The target was a MoaD/ThiS family protein from a Phycisphaerae bacterium.

Target sequence: MGSRPAAARPRERASSESTRRERTLGAVQIRVLIFGGAAALAGARSVTVEVDPPRCDLVLDALGRTLPALRPQLASARLAVNHEFAAFDRPISPEDEVALIAMVSGG

Starting nanobody, numbered sequentially rather than by an antibody scheme: QVQLVESGGGLVQPGGRLRLSCAASGFTGSPSFMQWYRQSPGTERELVAAILVKLGLTDYGDSVKGRFTISRDNAKTTVYLEMNSLKPEDTATYYCSAFRRSTEYWGRGTQVTVSS

Predicted complex (target, then binder):
Amino acid sequence: MGSRPAAARPRERASSESTRRERTLGAVQIRVLIFGGAAALAGARSVTVEVDPPRCDLVLDALGRTLPALRPQLASARLAVNHEFAAFDRPISPEDEVALIAMVSGG
Amino acid sequence: QVQLVESGGGLVQPGGRLRLSCAASGFTGSPSFMQWYRQSPGTERELVAAILVKLGLTDYGDSVKGRFTISRDNAKTTVYLEMNSLKPEDTATYYCSAFRRSTEYWGRGTQVTVSS
Repeated sequence: MGSRPAAARPRERASSESTRRERTLGAVQIRVLIFGGAAALAGARSVTVEVDPPRCDLVLDALGRTLPALRPQLASARLAVNHEFAAFDRPISPEDEVALIAMVSGG
Repeated sequence: QVQLVESGGGLVQPGGRLRLSCAASGFTGSPSFMQWYRQSPGTERELVAAILVKLGLTDYGDSVKGRFTISRDNAKTTVYLEMNSLKPEDTATYYCSAFRRSTEYWGRGTQVTVSS
């Protein structure tokens, strides 16, 4: 969707391309390192999720969709960003190191 | 350049003790967390222990809980694995792993053999 007053532009083409570009530009891949025993449940020591925008709560949501075996642990899980626990609404930058801290059940 | 070097492996009788060390070098900052994995021939690597000192977190594989302890020295570049009450099923190559800037690094491993 282009600017509102620019109806004379190729709106149909620009609208279609803008929608594709906006979806593509908003989606970011975030590599999430998996601490401890949760990695065995995940079947990986890290996983990449796609989120829009790159924010911790959206990463946790994506982890639940990508790694259904972890869903019980994700209810109480936190992300660590650059070795510190992060607020759920914290934005994630491309250079950030993101780790999932999900305690395996029994605790 | 980043390097992890394990040491302290060897042959020990069942019920014995060993202490493994992982010396990390070439890190320009603290790694995110450090881990011990082990692997026997024909198997996949499995988690033994993990530590994230900055958050005060440790975790262990189920088969070693209560017998093994992971720790890190105050100089922050060496990680230890204290192994007690060793069993023949603990026989494996033990690997140190660390993440730095989301890149995973591995040592070459040290052999632990528990045999009568």

Nothing here was measured: all structures and effects on binding were predicted by computation.

Phe99Ile, applied to CDR3 of the binder, yielded a much looser predicted binder. Phe99 had packed against Leu33 of the target, which isoleucine only grazed. The binder's Phe33 gained contact with target Ala99, but its Trp106 lost target Arg45. The shorter, branched side chain probably could not cover the same surface as the ring. The starting sequence remained the working design.

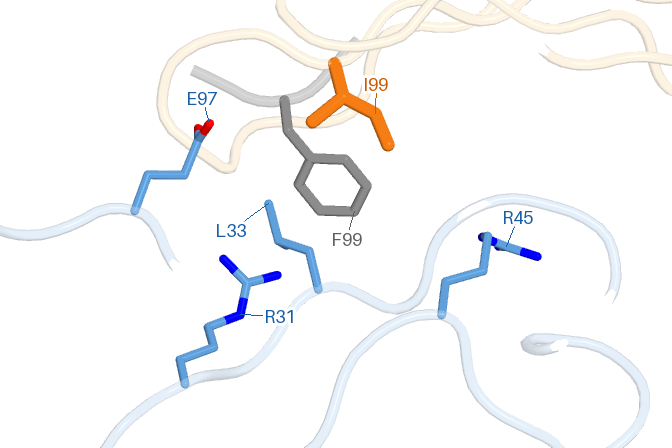
Phe99Ile near target Arg31, Leu33, Arg45 and Glu97, with the old side chain gray, the new one orange and target residues blue. These views use one predicted model apiece and draw its polar contacts as dashes; the text follows the consensus of the predictions, so the two can differ.

Should Ser102Asp be adopted in CDR3, the target was expected to be held about equally tightly. Both residues hydrogen-bonded to target Arg31 through their backbone, an interaction that needs no particular side chain. Aspartate added packing against that arginine but formed no salt bridge, and the binder's Tyr37 lost contact with target Arg45. The replacement was not kept.

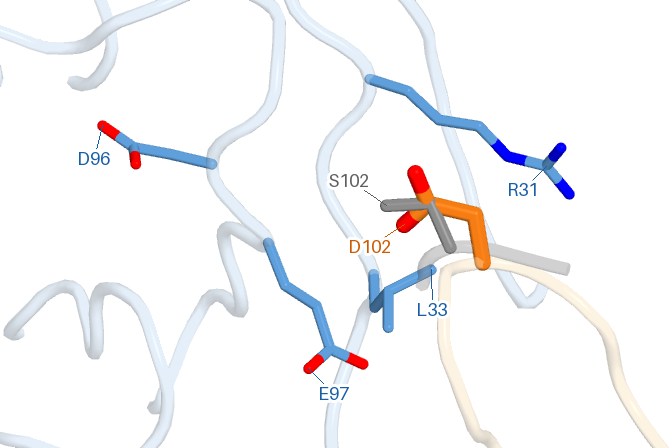
Ser102Asp with target Arg31, Leu33, Asp96 and Glu97.

Next to the working design, the CDR2 mutant Asp59Thr was predicted to bind worse. Asp59 had lain against target Gly36 and hydrogen-bonded to the backbone of Gly37. Threonine gave up both contacts and packed on target Phe35 instead. Glycines leave the main chain accessible, and a carboxylate seemed better suited to it than a branched alcohol. Aspartate stayed.

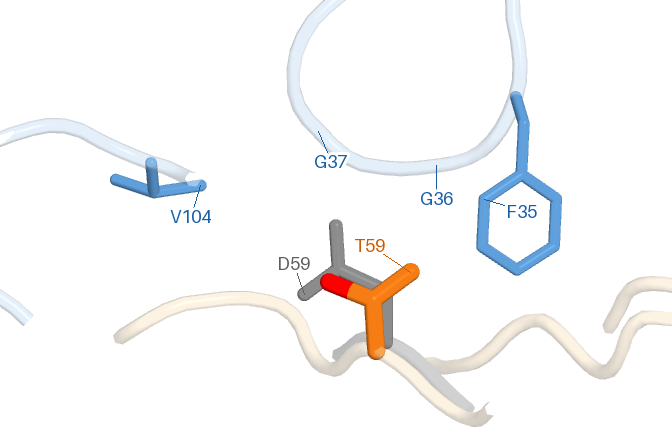
Asp59Thr with target Phe35, Gly36, Gly37 and Val104.

Glu104Asp, in CDR3, gave a looser binder in the model. Glutamate had both packed against target Arg45 and formed a salt bridge with it. Aspartate, one methylene shorter, kept the bridge and added another to target Arg31, but lost the packing. Elsewhere, binder Phe33, Ser97 and Arg100 gained contacts, while the salt bridge from binder Lys54 to target Glu84 disappeared. The added charge pairs apparently did not repay these losses, and the mutant was set aside.

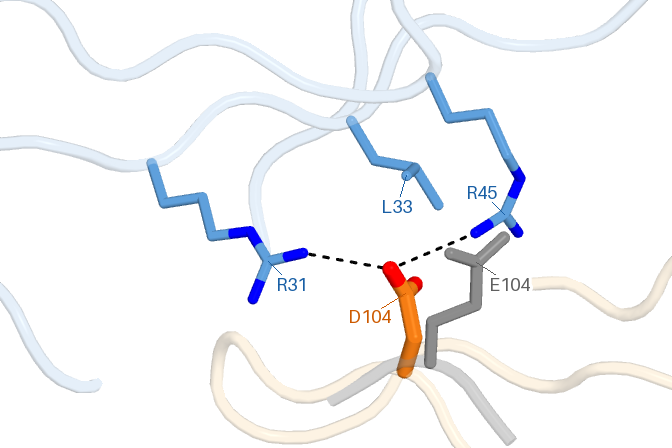
Glu104Asp with target Arg31, Leu33 and Arg45.

With Leu52Pro in CDR2, the target was predicted to be held far more weakly. Leu52 had rested on target Phe35, but the mutant could not be placed reliably on the target, so its contacts were unknown. Proline shortens the hydrophobic reach and constrains the backbone, and either effect could have mattered. Leucine was retained.

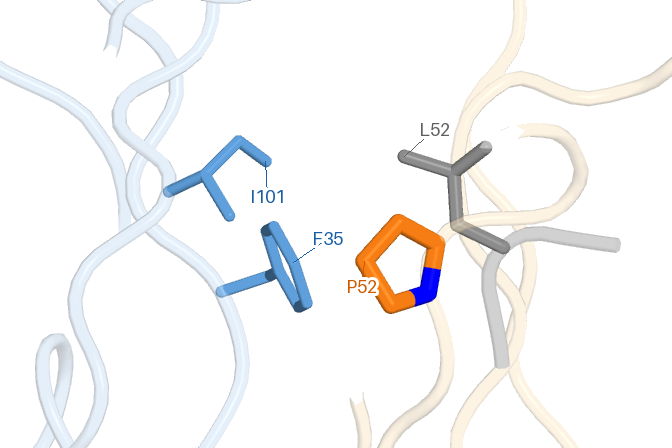
Leu52Pro with target Phe35 and Ile101.

Compared with the working design, the Ala50Val mutant was computed to bind far worse. The methyl group of Ala50, in CDR2, had also packed on target Phe35. Valine left the binding position uncertain, suggesting that there was little room for a larger side chain against this ring. It was not carried forward.

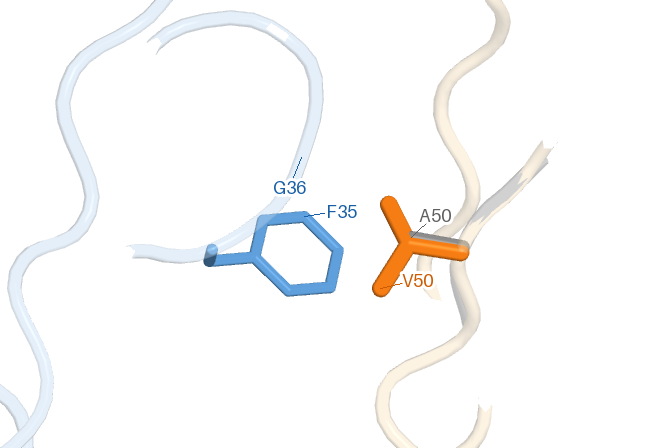
Ala50Val, laid onto the earlier design's pose, with target Phe35 and Gly36.

Glu104Ser produced a much looser predicted binder. Serine had neither the charge for the salt bridge with target Arg45 nor the length to lie along it, and no dependable complex emerged. Together with the milder loss from aspartate, this suggested that both charge and reach counted at this CDR3 position. Glutamate remained.

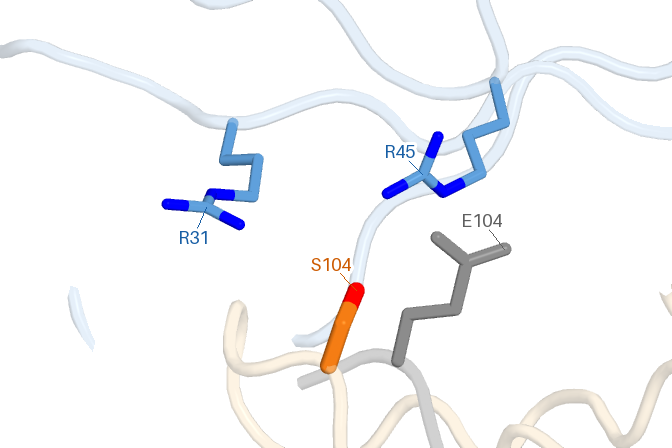
Glu104Ser with target Arg31 and Arg45.

Were Leu55Gly adopted in CDR2, the modelled hold on the target would be far weaker. Leucine had packed against target Phe85, whereas glycine made no lasting contact. Binder Leu52 picked up Phe85 and binder Leu57 reached target Met103, but binder Tyr37 and Asp59 lost their packing on target Arg45 and Gly36, respectively. Removing the side chain probably cost hydrophobic burial and may have loosened the loop. The working design was unchanged.

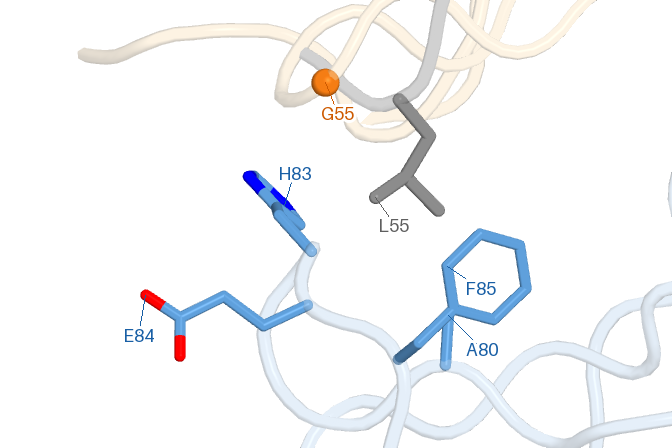
Leu55Gly with target Ala80, His83, Glu84 and Phe85.

Beside the working design, a mutant combining Phe33Ile in CDR1 with Asp59Thr in CDR2 was predicted to bind far worse. Binder Phe33 had spanned target Leu33 and Phe35, and isoleucine reached only the latter. Thr59 packed on target Phe35 and Gly36 but again lacked the hydrogen bond to Gly37, and the salt bridge from binder Lys54 was lost. Since Asp59Thr alone had cost less, losing the ring probably added to the penalty. Neither replacement was kept.

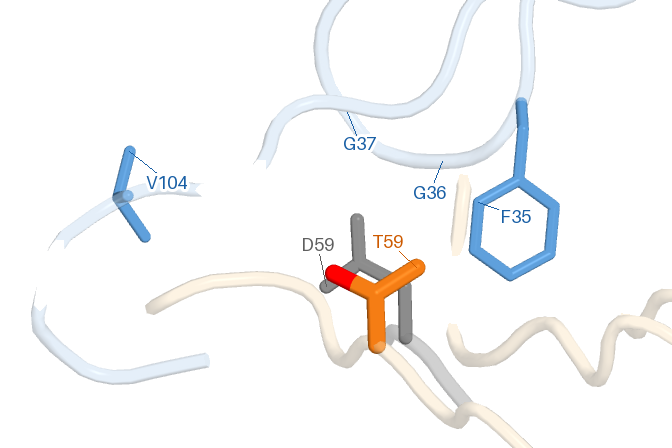
Asp59Thr in the double mutant, with target Phe35, Gly36, Gly37 and Val104.

Val53Ile, applied to CDR2, yielded a tighter predicted binder. Neither valine nor isoleucine stayed in contact with the target. Elsewhere, however, binder Gln35 gained a hydrogen bond to the backbone of target Gly36, and binder Phe99 began to pack on target Arg45. The extra carbon may have adjusted how the loop sat, although the contacts did not reveal a mechanism. This mutant became the working design.

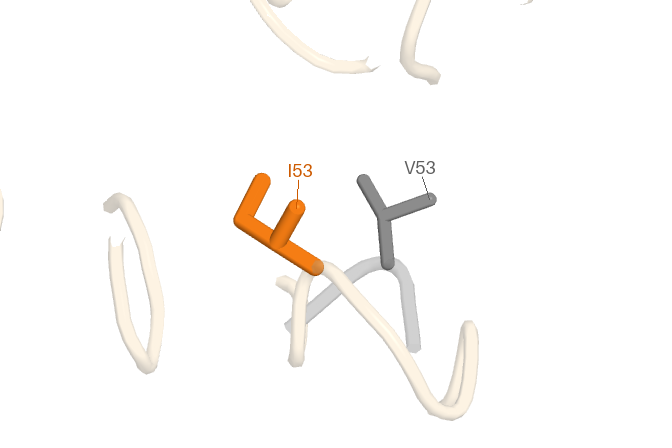
Val53Ile, with no target residue close enough to be drawn.

Should Phe33His in CDR1 and Phe99Tyr in CDR3 be adopted together, the target was expected to be held more weakly. His33 preserved the contacts with target Leu33 and Phe35, while Tyr99 kept target Leu33 but lost Arg45. The new hydrogen bond from binder Gln35 also vanished, as did the packing of binder Trp106 on Arg45. More polar rings may have suited this largely hydrophobic patch less well, but the two effects could not be separated. Both phenylalanines stayed.

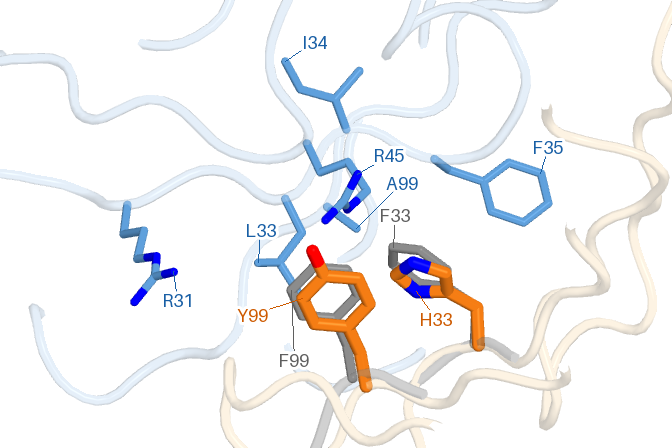
Phe33His and Phe99Tyr with target Arg31, Leu33, Ile34, Phe35, Arg45 and Ala99.

Next to the working design, the mutant carrying Ser32Asn in CDR1 and Ser102Asn in CDR3 was predicted to bind better. In that design, Ser32 had hydrogen-bonded to target His83 and Glu97; Asn32 packed against both instead. Asn102 kept the backbone hydrogen bond to target Arg31 and added packing on it, while losing a backbone bond to Glu97. The larger amides may have filled these polar sites more fully, though neither could be credited alone. Both entered the working design.

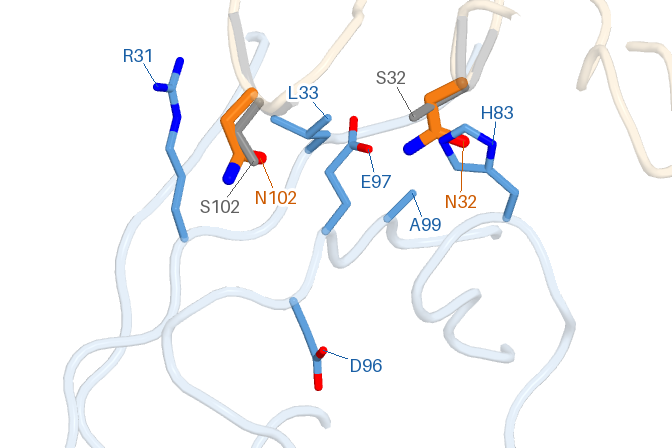
Ser32Asn and Ser102Asn with target Arg31, Leu33, His83, Asp96, Glu97 and Ala99.

Asn32Gly and Phe33His, applied together to CDR1, gave a looser binder by prediction. Glycine lost target Glu97 and scarcely reached His83, while histidine kept target Phe35 but not Leu33. Binder Leu57 gained packing on target Phe85 and Ile101, but binder Gln35 lost its hydrogen bond and binder Asp59 its contact with target Met103. Both altered positions covered less of the target, so either could have contributed. The pair was discarded.

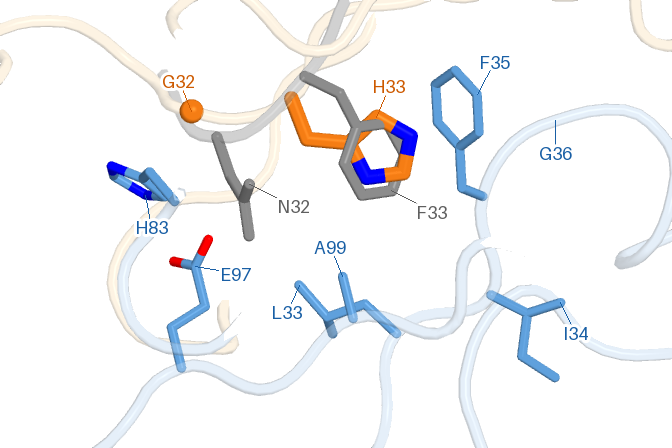
Asn32Gly and Phe33His with target Leu33, Ile34, Phe35, Gly36, His83, Glu97 and Ala99.

If Leu52Asn were adopted, the predicted grip on the target would be far weaker. In the working design this CDR2 leucine packed on target Phe35 and Ile101, and with asparagine no trustworthy arrangement was found. Asparagine is close to leucine in size but polar. Taken with the proline result, this pointed to a need for an extended hydrophobic side chain, and leucine was kept.

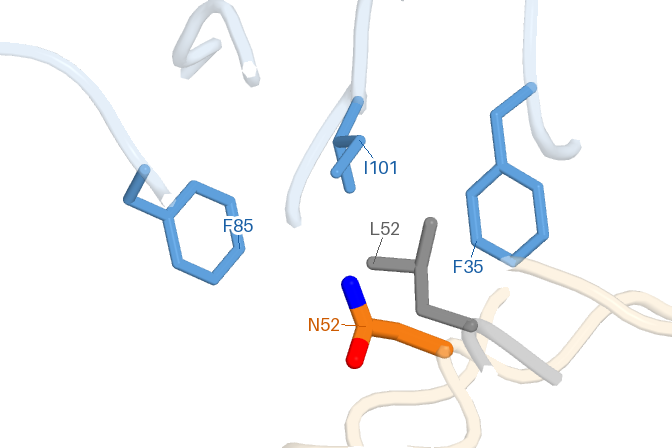
Leu52Asn with target Phe35, Phe85 and Ile101.

Against the working design, the mutant with Leu55Met in CDR2 and Asn102Gly in CDR3 was computed to bind far worse. Methionine packed on target Glu84 and Phe85, as leucine had. Gly102 lost the packing on target Arg31, but its backbone still bonded to that residue and now also to Glu97. These modest changes did not explain so large a drop, nor show which replacement caused it. Neither was retained.

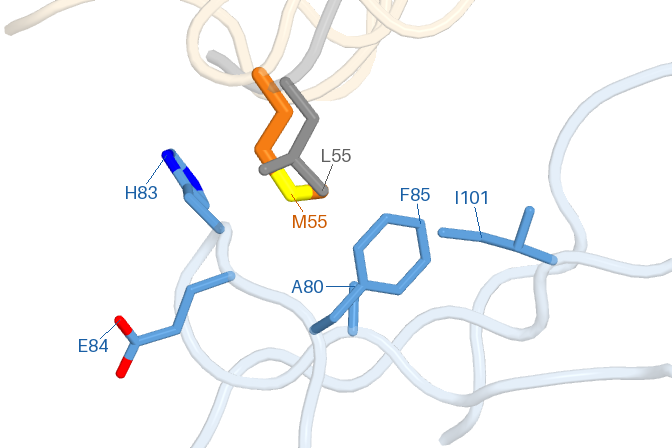
Leu55Met in the double mutant, with target Ala80, His83, Glu84, Phe85 and Ile101.

Asn32Gln, in CDR1, yielded a tighter modelled binder. Asparagine had only packed against target His83 and Glu97. Glutamine, one methylene longer, packed on target Ala80 and His83 and hydrogen-bonded to the backbones of Asn82, His83 and Glu97. The added reach probably brought its amide to main-chain groups that asparagine had missed. The backbone of binder Ser30 also bonded to His83, and binder Phe33 and Leu52 gained contact with target Ala99 and Phe85, respectively. Although the salt bridge from binder Lys54 to target Glu84 was lost, this mutant became the working design.

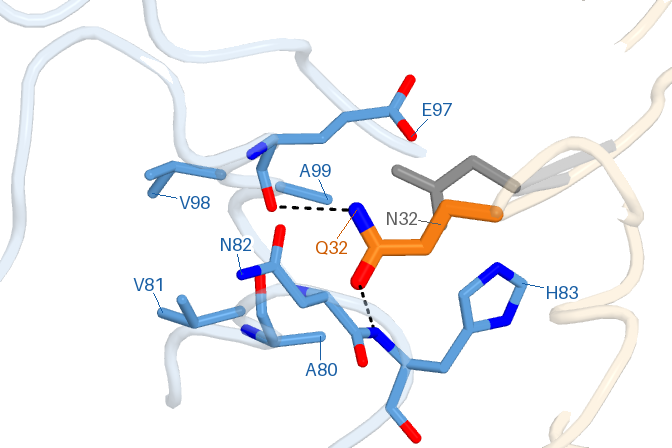
Asn32Gln with target Ala80, Val81, Asn82, His83, Glu97, Val98 and Ala99.

Should Ala50Tyr be adopted in CDR2, the target was expected to be held far more weakly. Alanine had still been packing on target Phe35, and the tyrosine mutant had no reliable placement. A ring might in principle stack on that phenylalanine, but this result, like the one with valine, implied that the space was too tight. Alanine remained.

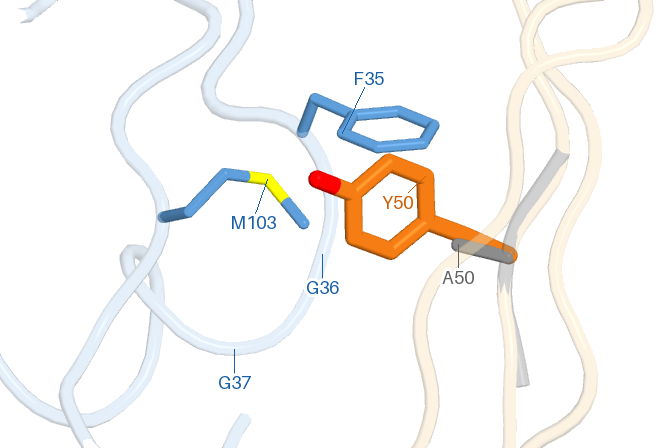
Ala50Tyr, laid onto the earlier design's pose, with target Phe35, Gly36, Gly37 and Met103.

Next to the working design, the CDR1 mutant Pro31Leu was predicted to bind worse. Proline and leucine each only brushed target His83, but the neighbors changed. Binder Ser30 and Gln32 lost their hydrogen bonds to His83, and Gln32 lost its packing on target Ala80, although binder Lys54 regained its salt bridge. The rigid proline had probably helped to hold the loop in position, and it was kept.

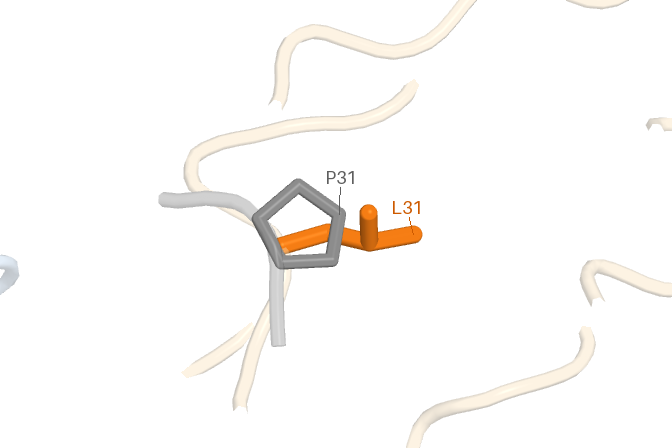
Pro31Leu, with no target residue close enough to be drawn.

The best design overall was the one obtained with Asn32Gln, which differed from the start by Ser32Gln, Val53Ile and Ser102Asn. It was predicted to bind far better than the starting nanobody, and its interface was modelled with confidence.

Final sequence: QVQLVESGGGLVQPGGRLRLSCAASGFTGSPQFMQWYRQSPGTERELVAAILIKLGLTDYGDSVKGRFTISRDNAKTTVYLEMNSLKPEDTATYYCSAFRRNTEYWGRGTQVTVSS

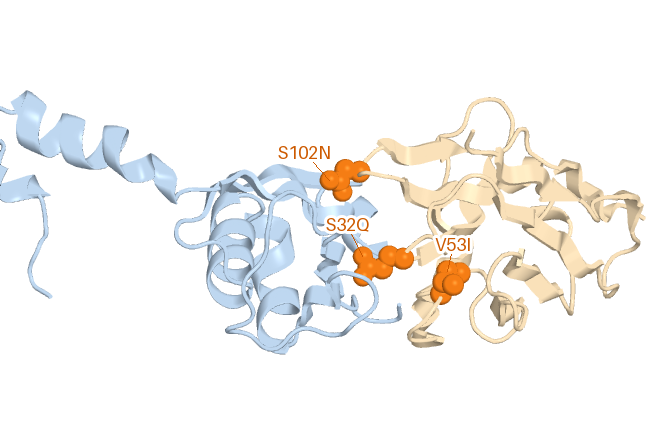
The final complex, with the target pale blue, the binder pale orange and the side chains that differ from the start as orange spheres.

For this target, the predictions favored hydrophobic cover over its Leu33, Phe35, Phe85 and Ile101. The binder supplied this with phenylalanines at 33 and 99, leucines at 52 and 55, and a small alanine at 50. Around that core, the preferred polar residues were those with the right reach: Gln32 for the target backbone at Asn82, His83 and Glu97, Asp59 for the backbone at Gly37, and Glu104 for both charge pairing and packing with Arg45. Binder position 102 bonded to target Arg31 through its backbone and accommodated serine, aspartate or asparagine. Pro31 and Ile53 were favored despite little or no contact, perhaps because they shaped their loops.

The predictions argued against enlarging binder position 50, placing proline or a polar residue at 52, removing the side chain at 55, shortening 104, or trading Asp59 for threonine. Every mutant that altered Phe33 or Phe99 also fared worse, though most carried a second replacement. Extra salt bridges were no guarantee of better predicted binding when packing or backbone hydrogen bonds were lost along the way.